# Mutational analysis of a minibinder against a FimD/PapC N-terminal domain-containing protein

The target is a FimD/PapC N-terminal domain-containing protein from *Providencia hangzhouensis*.

Target sequence: MVGNNVTPGKYFLNLNVGDGFIRNVSIEFKQSNDKKVIACFTKEIVSLIPFNKDTQEKINLSKINDNECIHIDKYINNFSYNVDLSKLTLTLSIPQIYLNSIRLTLASENDWDDCISVL

Starting binder sequence: QSLSLLEQLKIMFKQNAKKYKKYKKFSKYFKKNKKKLSKKTIRKYYMYKSFMKENFKMLLEMLKELQAEQAAS

The two are predicted to dock like this:
């Protein structure tokens, strides 16, 4: 997993999983011992990710403290994230084998455009 | 790279204003056509409505933090 080159601190970002929007989140980026900056994924943020049942049980959020930074890469393979400060987006890359149905939990502006375009 | 809280608020506000305009149009269409819409479309409407509410709450939290920042300086 590779951290993004942002200055440590608190940011307000649009959380996406792939191309699916979830919501705005407050997230802190912390200096790592390796001189790279990593995102602190809290219990609240992780709870927004549409993990399937097996992955939810693996992470087991009920045993994690509210302020604790969760290392998602310890639970799933090929996890990464990208920050684009020009758009204030935080995009998570998560293999679909760990996710439930995206259409039940994520919103896309394209879905709304289909309904609006009837006009 | 870095971005001040004020600049974050400006960008986030513009983005949410655009999303809110789309939501208003869909909300109007939804109210007029609710009985004709699929269960999937109805579910997506309420999901997006909930997301807009949470995004607005976040904007208010950003304003509070900005006010606290200005008061401390």
């Amino acid at each position: 997993m590779v951290g993004n080159n942002v200055t440590p601190g608190k940011y307000f970002l649009n959380l996406n999983v792939g191309d699916g929007f979830i919501r705005n989140v407050s997230i802190e980026f912390k200096q790592s011992n390796d001189k790279k900056v990593i995102a602190c994924f809290t219990k609240e943020i992780v709870s927004l990710i549409p993990f399937n049942k097996d992955t939810q049980e693996k992470i087991n959020l009920s045993k994690i403290n509210d302020n604790e930074c969760i290392h998602i890469d310890k639970y799933i393979n090929n996890f990464s994230y990208n920050v684009d400060l020009s758009k204030l987006t935080l995009t998570l890359s998560i293999p679909q084998i760990y996710l439930n149905s995206i259409r039940l939990t994520l919103a896309s502006e394209n879905d709304w455009d289909d309904c609006i375009s009837v006009l | 790279q870095s971005l001040s809280l004020l600049e974050q608020l400006k960008i986030m506000f513009k983005q949410n204003a655009k999303k809110y305009k789309k939501y208003k149009k869909f909300s109007k269409y939804f109210k007029k056509n609710k009985k004709k819409l699929s269960k999937k479309t109805i579910r997506k409407y309420y999901m997006y409505k909930s997301f807009m509410k949470e995004n607005f709450k976040m904007l208010l939290e950003m304003l509070k933090e900005l006010q606290a920042e200005q008061a401390a300086s």

All structures and changes in binding described here are computational predictions rather than experimental observations.

## 1. Leu5→Met/Tyr48→Lys/Asn55→Lys

In the starting binder, the initial template, Leu5 lies against target Phe12, Tyr48 rests on target Trp112, and Asn55 hydrogen-bonds to the backbone of target Asn24. Together the mutations are predicted to impair binding. The variant cannot be placed reliably on the target, so its contacts are unknown. Lysines may be poor substitutes for the ring and the amide, but no single mutation can be blamed.

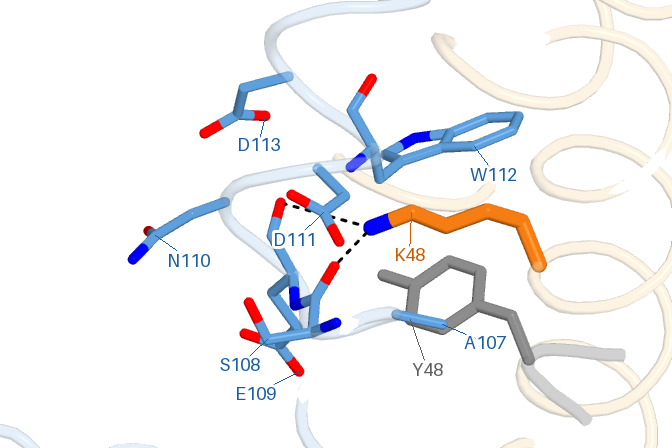
Tyr48→Lys near target Asp111, Trp112 and Asp113, with the old side chain in gray, the new one in orange and target residues in blue. These views use one predicted model apiece and draw its polar contacts as dashes; the text counts only contacts that most of the models share.

## 2. Phe26→Pro

Phe26, in the binder's first helix, contacts target Cys115. The result is a predicted loss, and the template stands. No dependable bound structure emerges. Proline removes the aromatic ring and cannot donate a backbone hydrogen bond, so it may disturb both the contact and the helix.

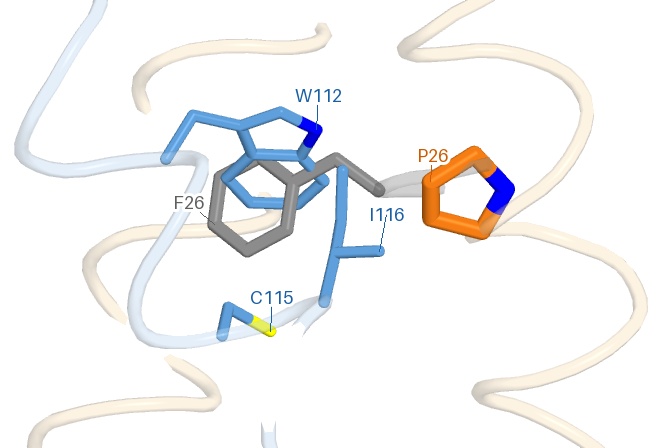
Phe26→Pro beside target Trp112, Cys115 and Ile116.

## 3. Tyr29→Leu

Further along the same helix, Tyr29 lies against target Val118 and Leu119. Predicted binding is essentially unchanged, and tyrosine stays. Leu29 only grazes target Ile116 and Leu119, but binder Leu37 now reaches Leu119, which may help make up for the smaller side chain.

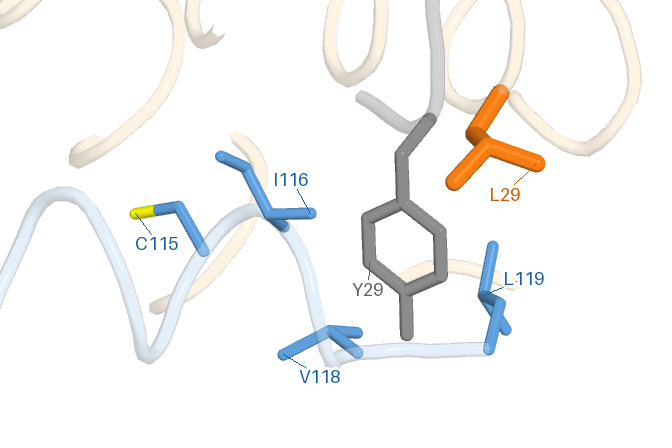
Tyr29→Leu with target Cys115, Ile116, Val118 and Leu119.

## 4. Met12→Leu/Tyr48→Arg/Phe51→Gln

Met12, in the first helix, sits among target Phe12, Leu13, Asn14, Asn24 and Leu88. In the second helix, Tyr48 contacts target Trp112, and Phe51 contacts target Phe21 and Ala107. The combination gives a large predicted gain and becomes the template.

Leu12 keeps the contacts with target Phe12, Asn24 and Leu88. Arg48 still rests on Trp112 and adds hydrogen bonds to the target backbone at Ala107 and Ser108. Gln51 stays against Phe21 and hydrogen-bonds to the target backbone at Phe21 and Ile22. Elsewhere, binder Leu5 and Leu9 gain packing, while Gln1 loses hydrogen bonds. Pairing exposed target backbone with polar side chains plausibly helps, although the three contributions are not separated here.

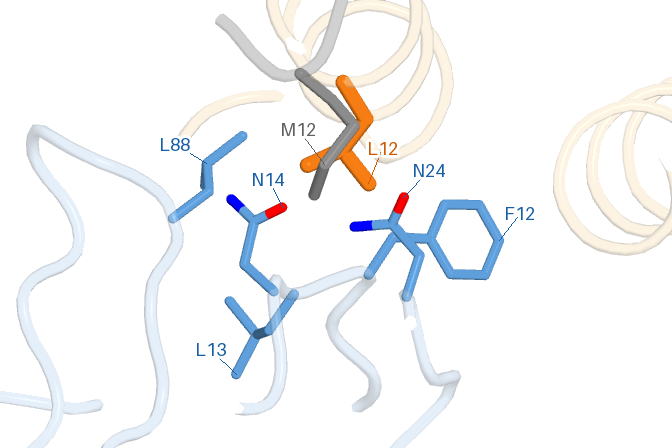
Met12→Leu among target Phe12, Leu13, Asn14, Asn24 and Leu88.

## 5. Leu5→Phe/Gln8→His/Tyr23→Phe

All three sites are in the first helix. Leu5 touches target Lys10, Tyr11 and Phe12, Gln8 hydrogen-bonds to the backbone of target Phe12 and contacts Leu88, and Tyr23 meets target Trp112. This variant is predicted to impair binding severely and is discarded. Its position on the target is uncertain. A bulky ring at position 5 could crowd the target strand, and histidine may not reproduce the hydrogen bond of glutamine.

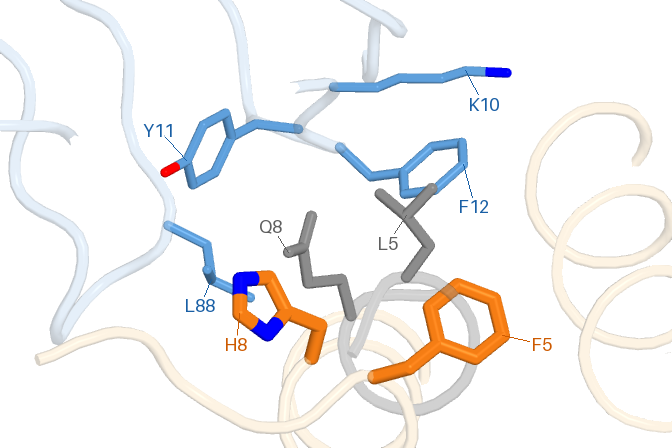
Leu5→Phe/Gln8→His near target Lys10, Tyr11, Phe12 and Leu88.

## 6. Leu66→Val

Leu66, late in the second helix, makes no consistent contact with the target. Valine is predicted to improve binding and is carried forward. Val66 packs against target Phe12, while neighboring binder Glu65 gains contact with that ring and a salt bridge to target Lys10. The shorter side chain may let this end of the helix settle more closely against the target.

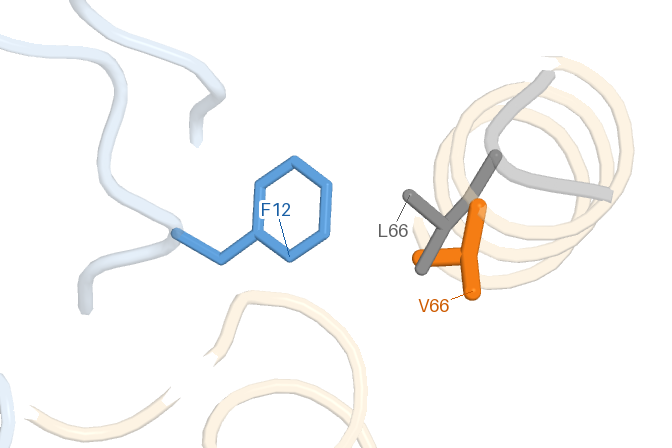
Leu66→Val with target Phe12.

## 7. Asn55→Tyr

Asn55, midway along the second helix, lies against target Phe21, Arg23 and Asn24 and hydrogen-bonds to both the backbone and side chain of Asn24. A large predicted loss follows, so asparagine is retained. Tyr55 touches only Asn24 and forms neither hydrogen bond. The ring probably cannot fit where the small amide pairs with the strand, and new contacts elsewhere do not appear to compensate.

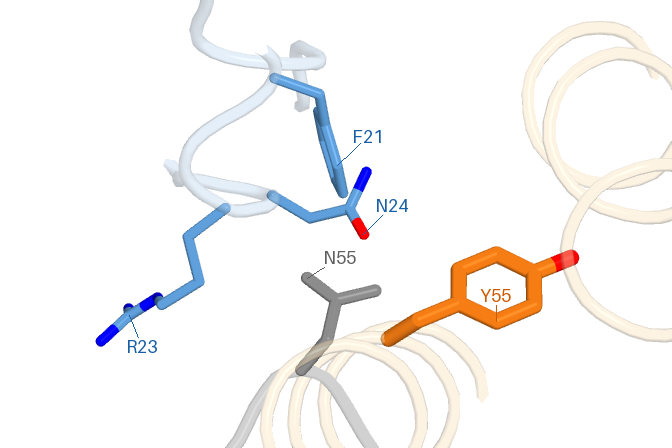
Asn55→Tyr beside target Phe21, Arg23 and Asn24.

## 8. Leu9→Pro/Glu65→Tyr/Glu69→Leu

Leu9 in the first helix and Glu65 in the second both contact target Phe12. Glu65 also forms a salt bridge with target Lys10, which binder Glu69 only brushes. The mutations are predicted to impair binding greatly and are not kept. The modelled complex is too uncertain to assign contacts. A proline within the helix and the removal of two negative charges near Lys10 are both plausible causes.

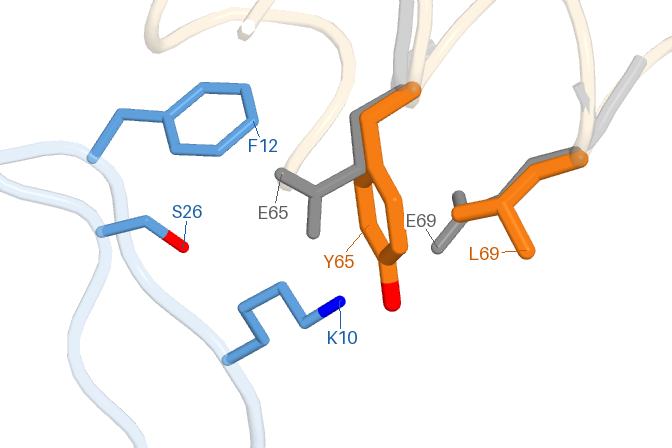
Glu65→Tyr/Glu69→Leu, superimposed on the template's pose, with target Lys10, Phe12 and Ser26.

## 9. Gln8→Ile/Lys19→Phe/Lys25→Ile

Along the first helix, Gln8 hydrogen-bonds to the backbone of target Phe12, Lys19 contacts target Phe21 and pairs with Glu109, and Lys25 lies against target Ile116 and Leu119. The predicted loss is large, leaving the template unchanged. No reliable binding mode is found. The hydrophobic replacements can supply neither the hydrogen bond nor the salt bridge, which may account for their combined effect.

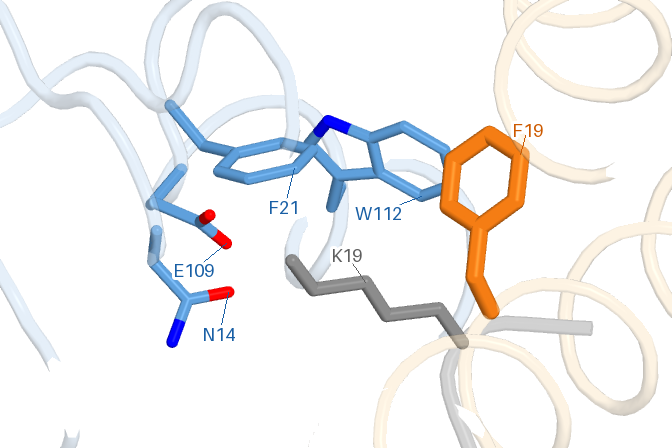
Lys19→Phe, superimposed on the template's pose, with target Asn14, Phe21, Glu109 and Trp112.

## 10. Lys19→Arg

Lys19 rests on target Phe21 and forms a salt bridge with target Glu109. Arginine brings a predicted gain and joins the template. Arg19 preserves both interactions, packs against Glu109 and adds a hydrogen bond to target Asn14. Its broad guanidinium group likely serves two polar partners at once while keeping the positive charge.

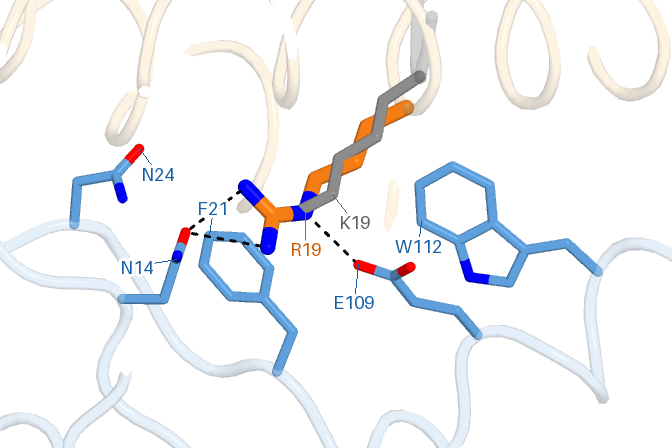
Lys19→Arg among target Asn14, Phe21, Asn24, Glu109 and Trp112.

## 11. Met62→Ile

From the second helix, Met62 reaches target Phe12, Asn24 and Val25. The mutation is predicted to impair binding, and methionine stays. Ile62 keeps only the Phe12 contact, and binder Leu9 loses its own contact with that ring. A long, flexible side chain seems better able to span the two target strands than a shorter, branched one.

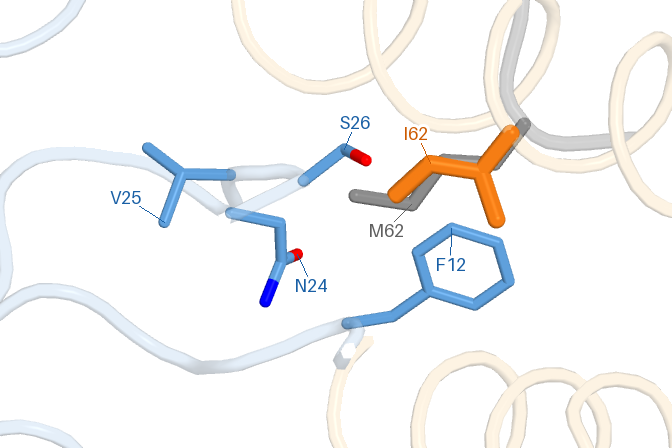
Met62→Ile with target Phe12, Asn24, Val25 and Ser26.

## 12. Tyr29→Phe

In the current template, Tyr29 touches target Leu119 and hydrogen-bonds to its backbone. There is no appreciable change in predicted binding, and the variant is not adopted. Phe29 keeps the packing without the hydrogen bond, suggesting that the hydroxyl adds little at this edge of the interface.

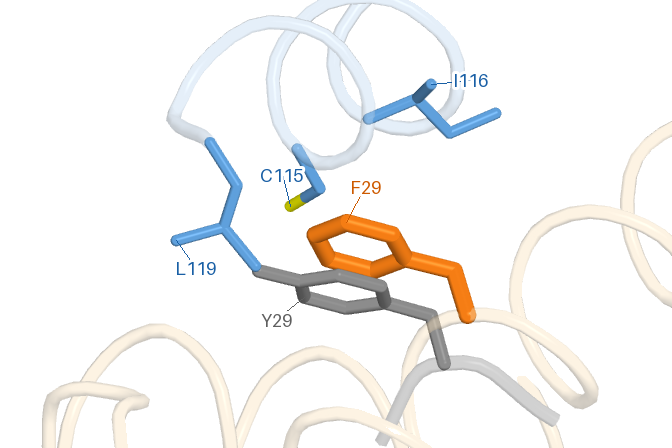
Tyr29→Phe near target Cys115, Ile116 and Leu119.

## 13. Arg48→Leu

Arg48 now lies against target Leu106 and Trp112 and hydrogen-bonds to the Leu106 backbone. The exchange is predicted to be about neutral, so the template keeps arginine. Leu48 retains only the Trp112 contact. The hydrogen bond therefore appears dispensable here, a reason for caution in crediting it with the predicted gain of variant 4.

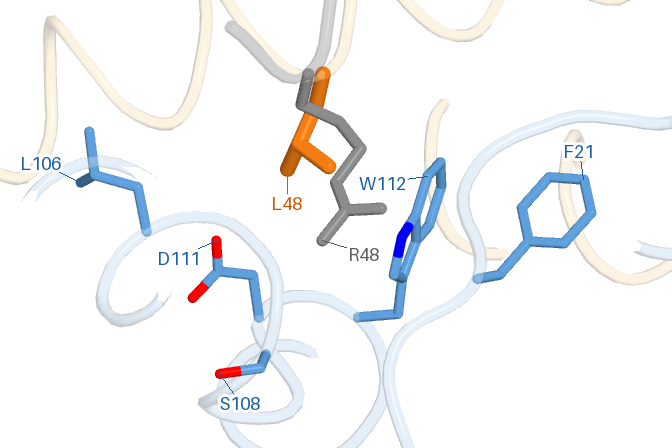
Arg48→Leu with target Phe21, Leu106, Ser108, Asp111 and Trp112.

## 14. Gln15→Val

Gln15, in the first helix, hydrogen-bonds to target Asn14 and to the backbone of target Lys87. Valine produces a large predicted loss and is rejected. Val15 touches Lys87 but makes neither bond, and binder Leu5, Leu9 and Asn55 each lose some packing. The reach and amide of glutamine probably help hold the helix between the target's strand and loop.

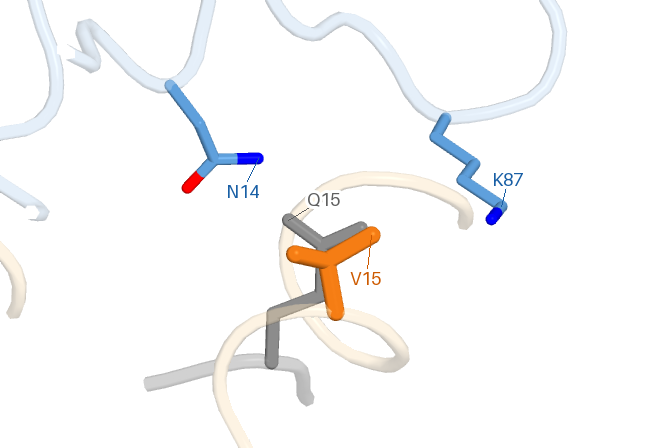
Gln15→Val beside target Asn14 and Lys87.

## 15. Asn55→Glu

Asn55 hydrogen-bonds to the backbone and side chain of target Asn24 and also contacts target Phe21 and Arg23. Glutamate is predicted to impair binding sharply, and the template is retained. Glu55 touches only Phe21 and forms no salt bridge with nearby Arg23. It is longer than asparagine and lacks a side-chain hydrogen-bond donor. As with tyrosine, the likely cost is the lost pairing with Asn24.

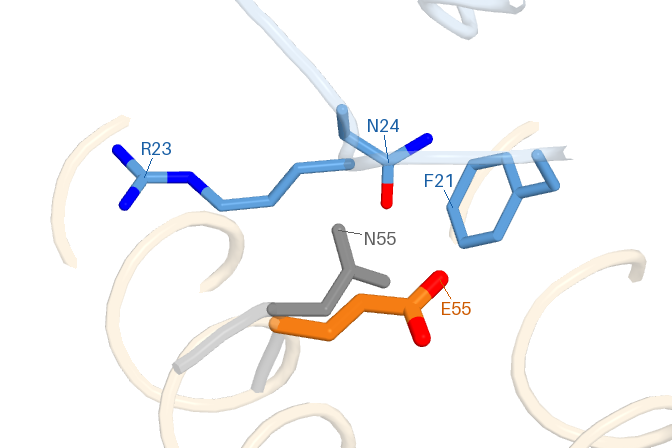
Asn55→Glu beside target Phe21, Arg23 and Asn24.

## 16. Tyr23→Phe

Tyr23, in the first helix, leans on target Trp112. Predicted binding stays about level, and tyrosine is kept. Phe23 has no persistent target contact, so the original interaction seems to contribute little. This also points toward the mutations at positions 5 and 8 in variant 5, although the template has since changed.

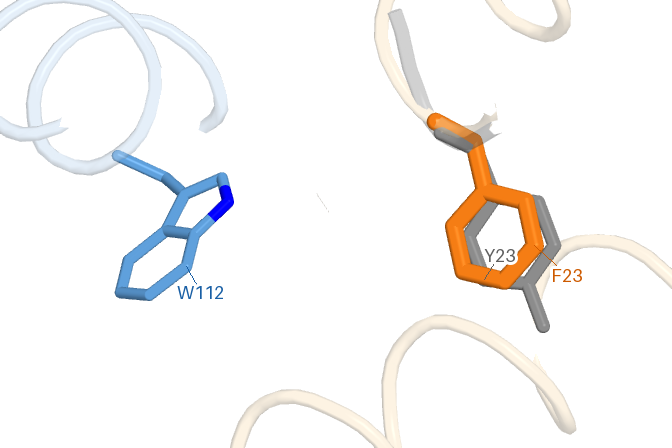
Tyr23→Phe with target Trp112.

## Final design and what the predictions favor

The best design is variant 10, which carries Met12→Leu/Lys19→Arg/Tyr48→Arg/Phe51→Gln/Leu66→Val. It shows a large predicted gain over the starting binder, and its interface is modelled with confidence.

Final binder sequence: QSLSLLEQLKILFKQNAKRYKKYKKFSKYFKKNKKKLSKKTIRKYYMRKSQMKENFKMLLEMLKEVQAEQAAS

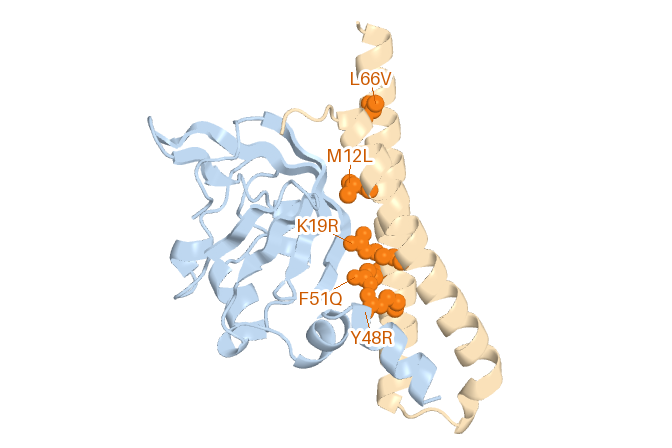
The final complex, with the target in pale blue, the binder in pale orange and side chains that differ from the start as orange spheres.

The predictions favor well-matched polar side chains at the center of the interface. The clearest cases are the amides of binder Gln15, which links target Asn14 and Lys87, and binder Asn55, which pairs with target Asn24. Arginine is preferred to lysine at position 19, between target Asn14 and Glu109. Binder Gln8 and Gln51 also hydrogen-bond to the target backbone, though their support comes only from combined mutations.

Around target Phe12, the predictions favor nonpolar side chains of the right size: a long methionine at binder position 62 and a compact valine at 66. Binder Leu5, Leu9 and Leu12 complete this patch, with Glu65 pairing with target Lys10, but none of these is tested alone. Positions 23, 29 and 48 tolerate the single hydrophobic substitutions tried.

The predictions argue against replacing the central amides with side chains that lose their hydrogen bonds, and against a shorter, branched residue at position 62. Both variants with a proline in the first helix also show predicted losses.